Interviewer: A phenylalanine on one of the target's helices stands out at this site, a large aromatic ring among mostly polar neighbours. The target is DNA replication factor Cdt1 from Gigasporaceae, possibly just one domain of it.

Target sequence: MLCIKHSINLCFKVRAKGQKTIEEAFQEMANASAKKRQRTMLNRLLDMTDSISFMYMSSNKNVMYLGEVIATLKESLNIPISQNEIVEHLEHLSKIAPDWCTISYSLDQKKLMKINHSFPVKNVLALIEIELVRTAPKSAGQSQPPQ

Starting design, a 72-residue minibinder: MESREEIREEIEELKIIYHALIRIYRRLQEIEEKLSEEEEEEEEEIREILEKLKRFGRFILRRIKKLKQKLA

In silico complex, binder last:
């Protein structure tokens, strides 16, 4: 009688722990996948920042329609990236380096992208690299909280 | 003429050149920023090179655009 009850309780503990472990594994995979996507974007932003800086300087502009920026990047980038991904990346860049890059609406309801030429590009790249460090996977697994 | 594959190869080569040009431009800008006020001749030479790189960059982008239109 006692051996049977102990065995039944152990089976319940193992099954319950297994269900929690599976749910935790799915959440950890989702968090890791989100961090991987963010790292992919941040690595792309390193190249895009240089291209954007050159684009604005070579045209002697500090403001362009976002559509013009997207079209130029899509024509010149060496990576497979969709137009919607470029938009998402540029909006994230304006959050990372708001002192260099801002996105706003014009009077005609179109998005504008403004570049502050007084803010050094090397500082933009440094801000992106700080974000890369924050999203880096740890060798020991899940010791860093997701952001 | 050029075949569609030759056009794609030229576009990829132009993209490589374009990105190398951007890296050179940024390095020369950094050098220009470190020059002292006593180095005016060197600064003017670098500034002239930077202007040529900007014109070359615009040319490369126009060429890529025309080549992509041929593939459309």
């Amino acid at each position: 009688m006692l051996c049977i009850k102990h065995s039944i309780n152990l089976c319940f503990k193992v099954r319950a722990k297994g269900q929690k472990t599976i749910e935790e594994a799915f959440q950890e995979m989702a968090n890791a996948s989100a961090k991987k996507r963010q790292r992919t974007m941040l690595n792309r932003l390193l190249d895009m920042t240089d291209s954007i800086s050159f684009m604005y300087m070579s045209s002697n502009k500090n403001v362009m329609y976002l559509g013009e920026v997207i079209a130029t990047l899509k024509e010149s980038l060496n990576i497979p990236i969709s137009q919607n991904e470029i938009v998402e990346h540029l909006e994230h860049l304006s959050k990372i380096a708001p002192d260099w890059c801002t996105i706003s609406y014009s009077l005609d309801q179109k998005k504008l992208m403004k570049i502050n030429h007084s803010f050094p590009v090397k500082n933009v790249l440094a801000l992106i690299e700080i974000e890369l460090v924050r999203t880096a996977p740890k060798s020991a697994g899940q010791s860093q909280p997701p952001q | 003429m050029e075949s569609r594959e030759e056009i794609r190869e030229e576009i990829e080569e132009l993209k490589i050149i374009y990105h190398a040009l951007i890296r050179i431009y940024r390095r020369l800008q950094e050098i220009e920023e470190k020059l002292s006020e006593e180095e005016e001749e060197e600064e003017e030479e670098i500034r002239e090179i930077l202007e040529k790189l900007k014109r070359f960059g615009r040319f490369i982008l126009r060429r890529i655009k025309k080549l992509k239109q041929k593939l459309a």

How does the binder sit?

Designer: Two of its helices lie against that ring, the target's Phe54, and the surface around it. Every structure and binding outcome here is predicted, and none is measured.

Interviewer: The first trial is L21Y, where the binder's Leu21 rests on Phe54. What happens?

Designer: It is expected to be a weaker binder than the starting design, which remains our template, the best so far. Tyrosine only grazes the ring, perhaps because its rigid side chain fits less closely than leucine.

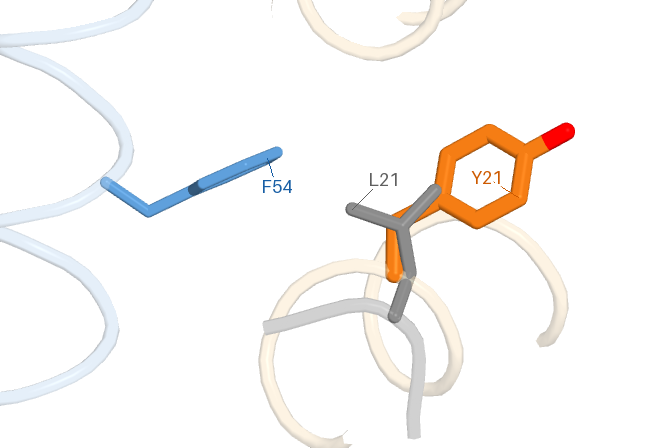
The L21Y edit beside Phe54, with the old side chain gray, the new one orange and target residues blue. These views use one predicted model apiece and draw its polar contacts as dashes; the description keeps to bonds found in a majority of the models.

Interviewer: What about I22N? Ile22, on the binder's first helix, lies against the target's Asp50, Ser51 and Phe54.

Designer: Expect a much weaker binder. No reliable binding arrangement emerges. Burying a polar amide beside Phe54 probably costs more than it returns.

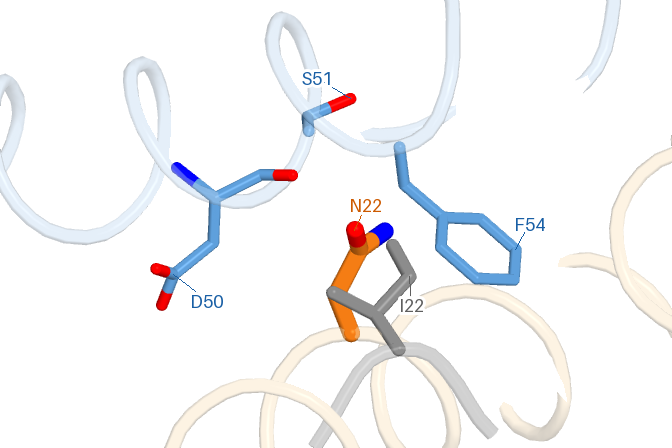
The I22N edit with the target's Asp50, Ser51 and Phe54.

Interviewer: On the second helix, Gly57 just brushes the target's Phe54. How does G57W fare?

Designer: This too is expected to be a far weaker binder, and its placement on the target is uncertain. Glycine has no side chain, and there may be no space for tryptophan's two rings.

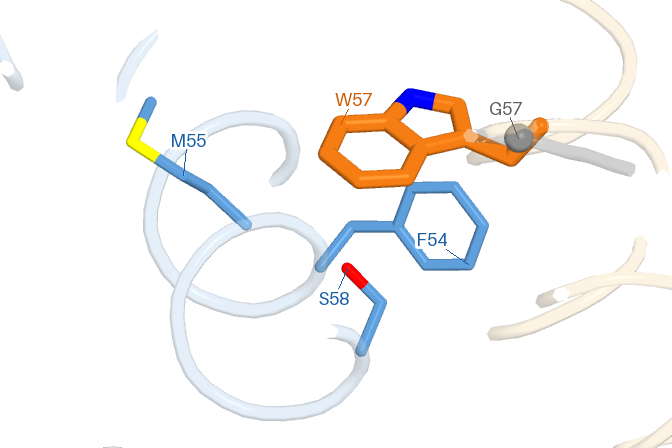
The G57W edit with the target's Phe54, Met55 and Ser58.

Interviewer: I22A shortens the isoleucine that meets Asp50, Ser51 and Phe54. What follows?

Designer: It is expected to be a stronger binder and becomes the template. Ala22 keeps Asp50 and Phe54 but leaves Ser51. The binder's His19 loses its hydrogen bond to the Ser76 backbone and meets Asp47, while its Arg23 reaches Asp50 and its Arg26 reaches Leu125. A small nonpolar group probably lets the helix settle more comfortably.

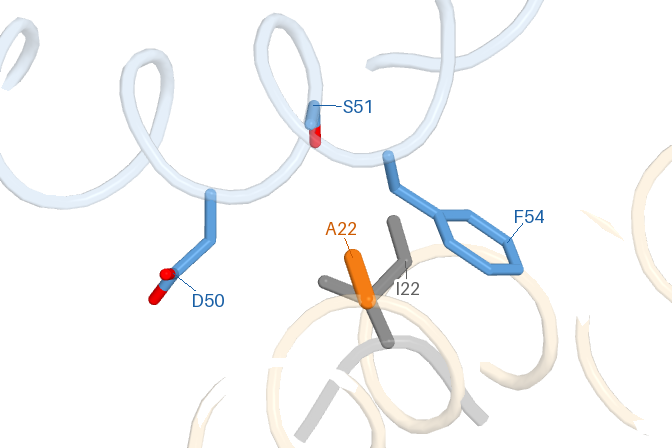
The I22A edit with the target's Asp50, Ser51 and Phe54.

Interviewer: The binder's Tyr18 sits against the target's Phe54 and Ser76. What does Y18R do?

Designer: A weaker binder is expected. Arginine hydrogen bonds to Ser76 but gives up Phe54, and that bond apparently cannot replace the aromatic packing.

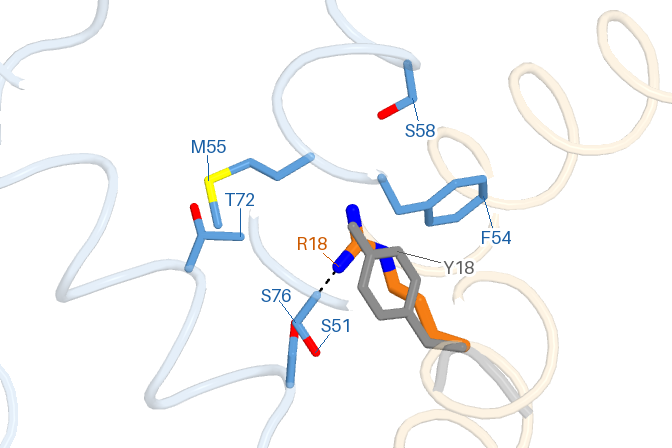
The Y18R edit with the target's Ser51, Phe54, Met55, Ser58, Thr72 and Ser76.

Interviewer: In this template, Lys65 on the second helix has no lasting target contact. And K65R?

Designer: That is expected to be a stronger binder, so the template now carries I22A/K65R. Arg65 lies against the target's Glu75 and forms a salt bridge with it. Its longer reach and broad charged tip likely hold the carboxylate more steadily.

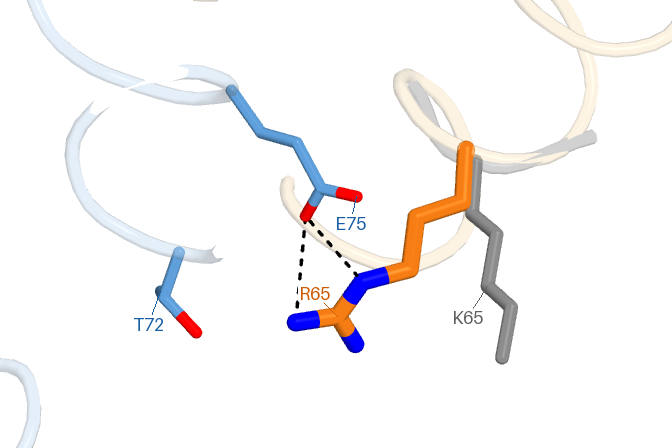
The K65R edit with the target's Thr72 and Glu75.

Interviewer: A22Y replaces the alanine touching Asp50 and Phe54. What is the prediction?

Designer: We expect a far weaker binder, with no convincing model of the complex. A spot that prefers alanine to isoleucine probably cannot hold a ring.

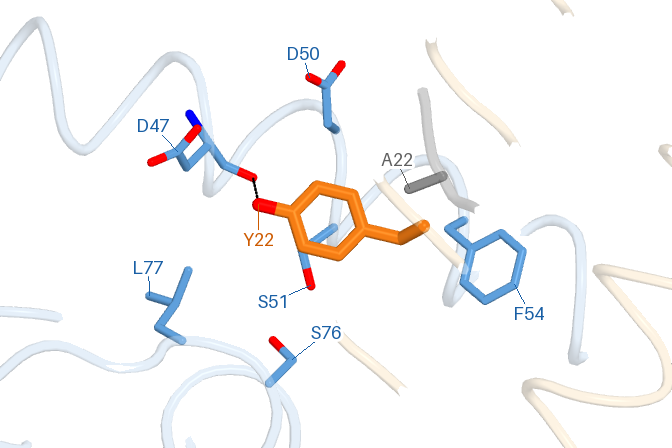
The A22Y edit with the target's Asp47, Asp50, Ser51, Phe54, Ser76 and Leu77.

Interviewer: The binder's Lys68 only skims the target's Lys74 and Glu75. Does K68V matter?

Designer: It is expected to be a comparable binder, and the template stays. Valine makes no persistent contact, though the binder's Arg65 gains a hydrogen bond to Thr72. The lysine seems to contribute little here.

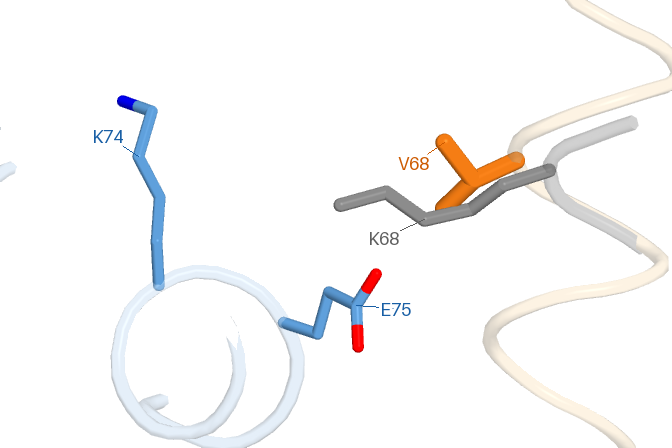
The K68V edit with the target's Lys74 and Glu75.

Interviewer: What about G57F, at the glycine that brushes Phe54?

Designer: A much weaker binder is expected, again without a dependable fit. Both aromatic replacements behave alike, suggesting that the binder needs clearance here.

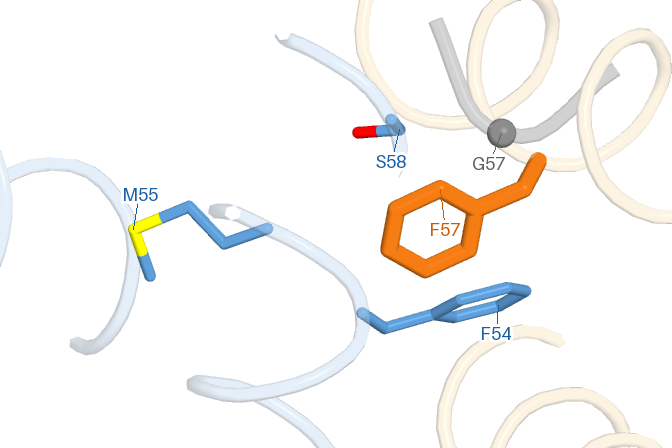
The G57F edit with the target's Phe54, Met55 and Ser58.

Interviewer: The binder's Leu53 also makes only glancing contact with Phe54. How does L53F compare?

Designer: It is expected to be neither a stronger nor a weaker binder, so it is not kept. The new ring is just as marginal, probably too far toward the edge to stack on the target's.

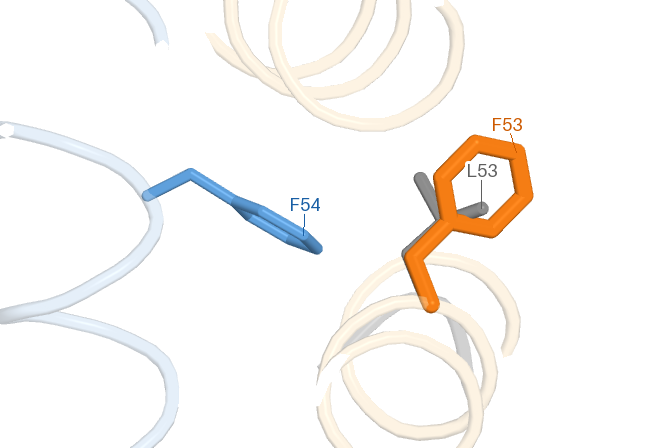
The L53F edit with the target's Phe54.

Interviewer: K68R changes the lysine skimming Lys74 and Glu75. What comes of it?

Designer: Expect an equivalent binder, so Lys68 remains. Arginine lies against Glu75 and hydrogen bonds to its backbone. The binder's His19 also meets Asn78, and its Arg65 bonds to Thr72. These added contacts don't explain the flat result.

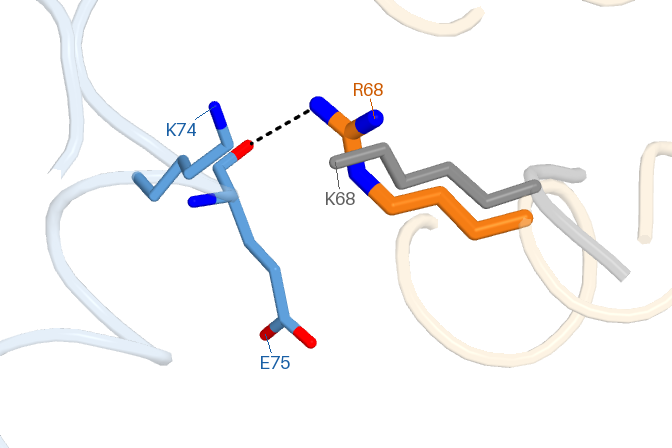
The K68R edit with the target's Lys74 and Glu75.

Interviewer: Leu61, on the second helix, rests on the target's Thr72. What happens with L61Q?

Designer: The design is expected to be a far weaker binder. Glutamine trades that packing for a hydrogen bond to Ser76, and other contacts shift. The binder's Lys15 and Lys68 settle against Glu75 while its Arg65 stops packing there. Lys15 also leaves Asn78, and His19 exchanges Asp47 for a bond to the Ser76 backbone. Leucine's nonpolar contact probably helps seat the binder.

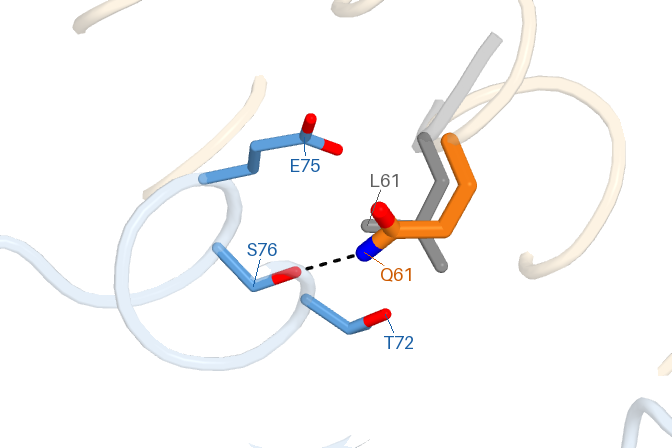
The L61Q edit with the target's Thr72, Glu75 and Ser76.

Interviewer: Y18L puts leucine in place of the tyrosine on Phe54 and Ser76. What then?

Designer: Here the expectation is a much weaker binder, with no clear docking position. Being hydrophobic seems insufficient, as leucine lacks tyrosine's reach and flat face.

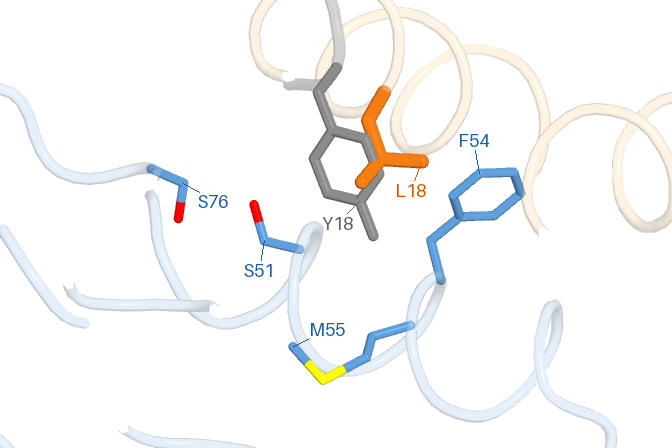
The Y18L edit with the target's Ser51, Phe54, Met55 and Ser76.

Interviewer: And K34A? Lys34, on the first helix, has no regular partner on the target.

Designer: It is expected to be about as strong a binder, and the template is unchanged. Alanine has no partner either, as fits a position away from the interface.

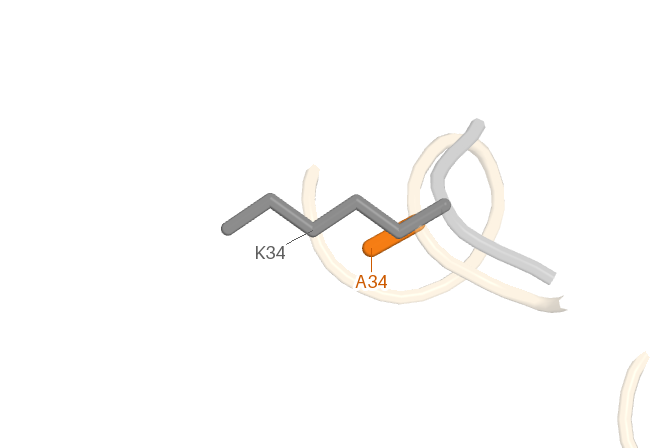
The K34A edit, with no target residue near enough to be drawn.

Interviewer: The binder's Tyr25 lies against the target's Phe54 and Met57. How does Y25W do?

Designer: A far weaker binder is expected. Tryptophan keeps both partners. The binder's Arg23 loses Asp50, while its Arg65 bonds to Thr72 and its Lys68 meets Glu75. Those changes hardly account for so large a drop, though the bulkier ring may strain the fit.

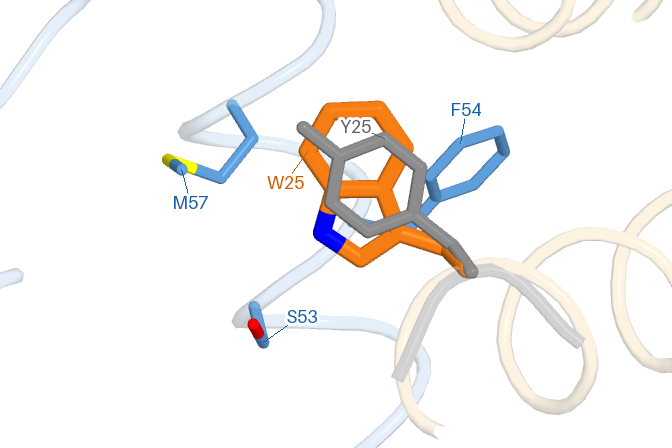
The Y25W edit with the target's Ser53, Phe54 and Met57.

Interviewer: The binder's Lys15 touches the target's Ser76 and the loop residues Leu77 and Asn78. What does K15Q give?

Designer: It is expected to be a stronger binder and joins the template. Gln15 hydrogen bonds to the backbone of Glu75 and Leu77 while still touching Ser76 and Asn78. The binder's Lys68 also gains a bond to the target's Lys74 backbone. An amide can both donate and accept hydrogen bonds, which likely suits this exposed stretch of main chain.

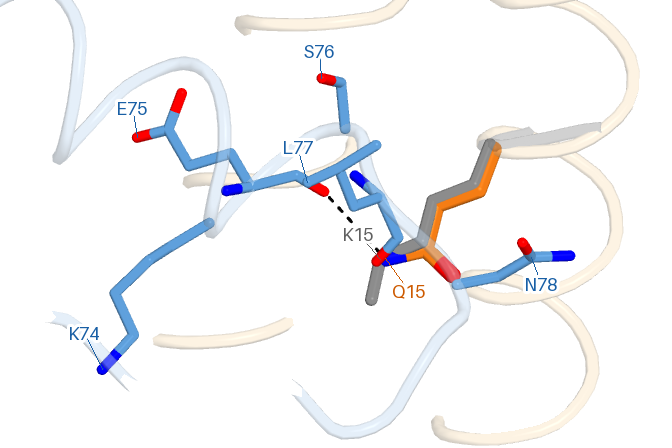
The K15Q edit with the target's Lys74, Glu75, Ser76, Leu77 and Asn78.

Interviewer: What about Y18K, at the tyrosine on Phe54 and Ser76?

Designer: We expect a much weaker binder, and the complex cannot be modelled with confidence. All three replacements lack the aromatic ring, which points to its importance. Arginine may lose least because its flat tip can still bond to Ser76.

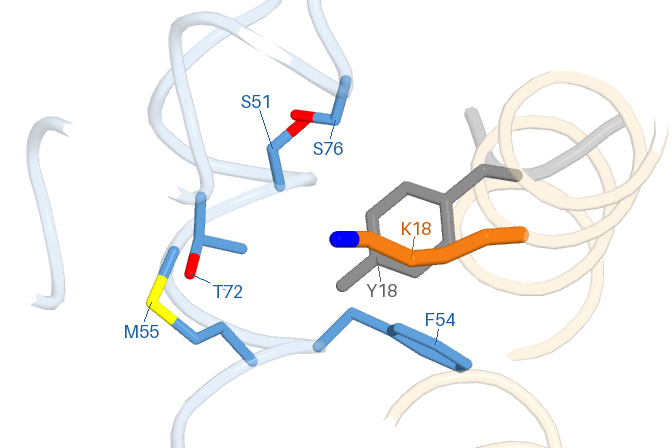
The Y18K edit with the target's Ser51, Phe54, Met55, Thr72 and Ser76.

Interviewer: And A22R, where alanine meets Asp50 and Phe54?

Designer: That is expected to be a far weaker binder, with no trustworthy placement. Although Asp50 offers an opposite charge, arginine probably has no room to use it.

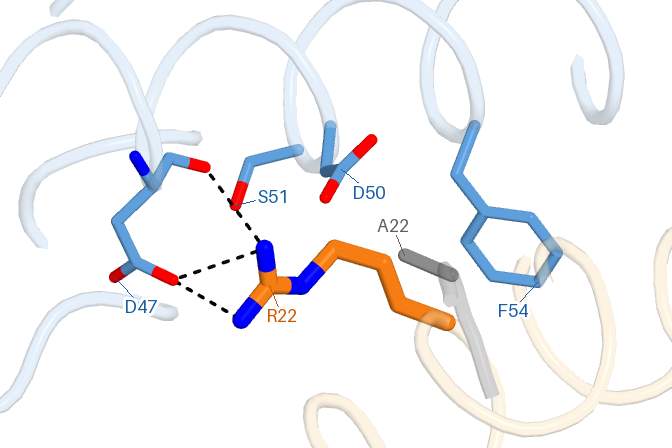
The A22R edit with the target's Asp47, Asp50, Ser51 and Phe54.

Interviewer: Which design comes out best overall?

Designer: The one carrying K15Q/I22A/K65R. It is expected to be a much stronger binder than the starting design, and its interface is predicted with confidence.

Final sequence: MESREEIREEIEELQIIYHALARIYRRLQEIEEKLSEEEEEEEEEIREILEKLKRFGRFILRRIRKLKQKLA

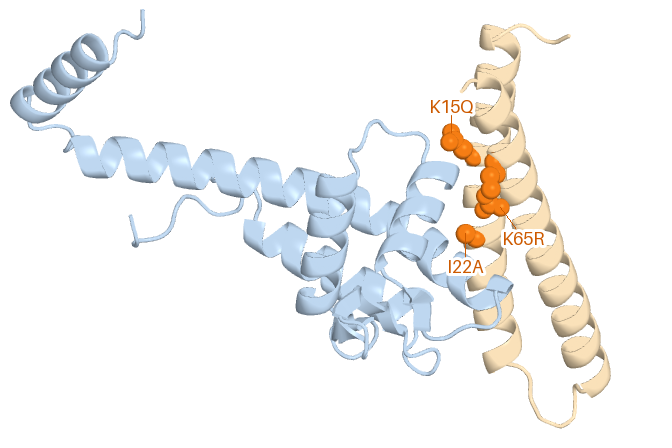
The final complex, with the target pale blue, the binder pale orange and side chains that differ from the start as orange spheres.

Interviewer: So what does this target want from a binder?

Designer: The predictions favor a close fit around the target's Phe54, with tyrosines at binder positions 18 and 25, leucine at 21 and a small nonpolar residue at 22. Glycine at binder position 57 seems to leave needed room, and leucine at 61 covers the target's Thr72.

Around that core they favor glutamine at 15 for the target's backbone at Glu75 and Leu77, and arginine at 65 for the Glu75 side chain. The binder's Arg26 pairs with Asp50, and its Lys54 and Arg58 contact the target around Ser58, though no trial tests those residues. Binder positions 34, 53 and 68 tolerate the edits tried.

The predictions argue against larger rings at 21 and 25, aromatic bulk at 57, and large or polar side chains at 22. They also disfavor giving up the ring at 18 or the nonpolar packing at 61, even in exchange for a hydrogen bond.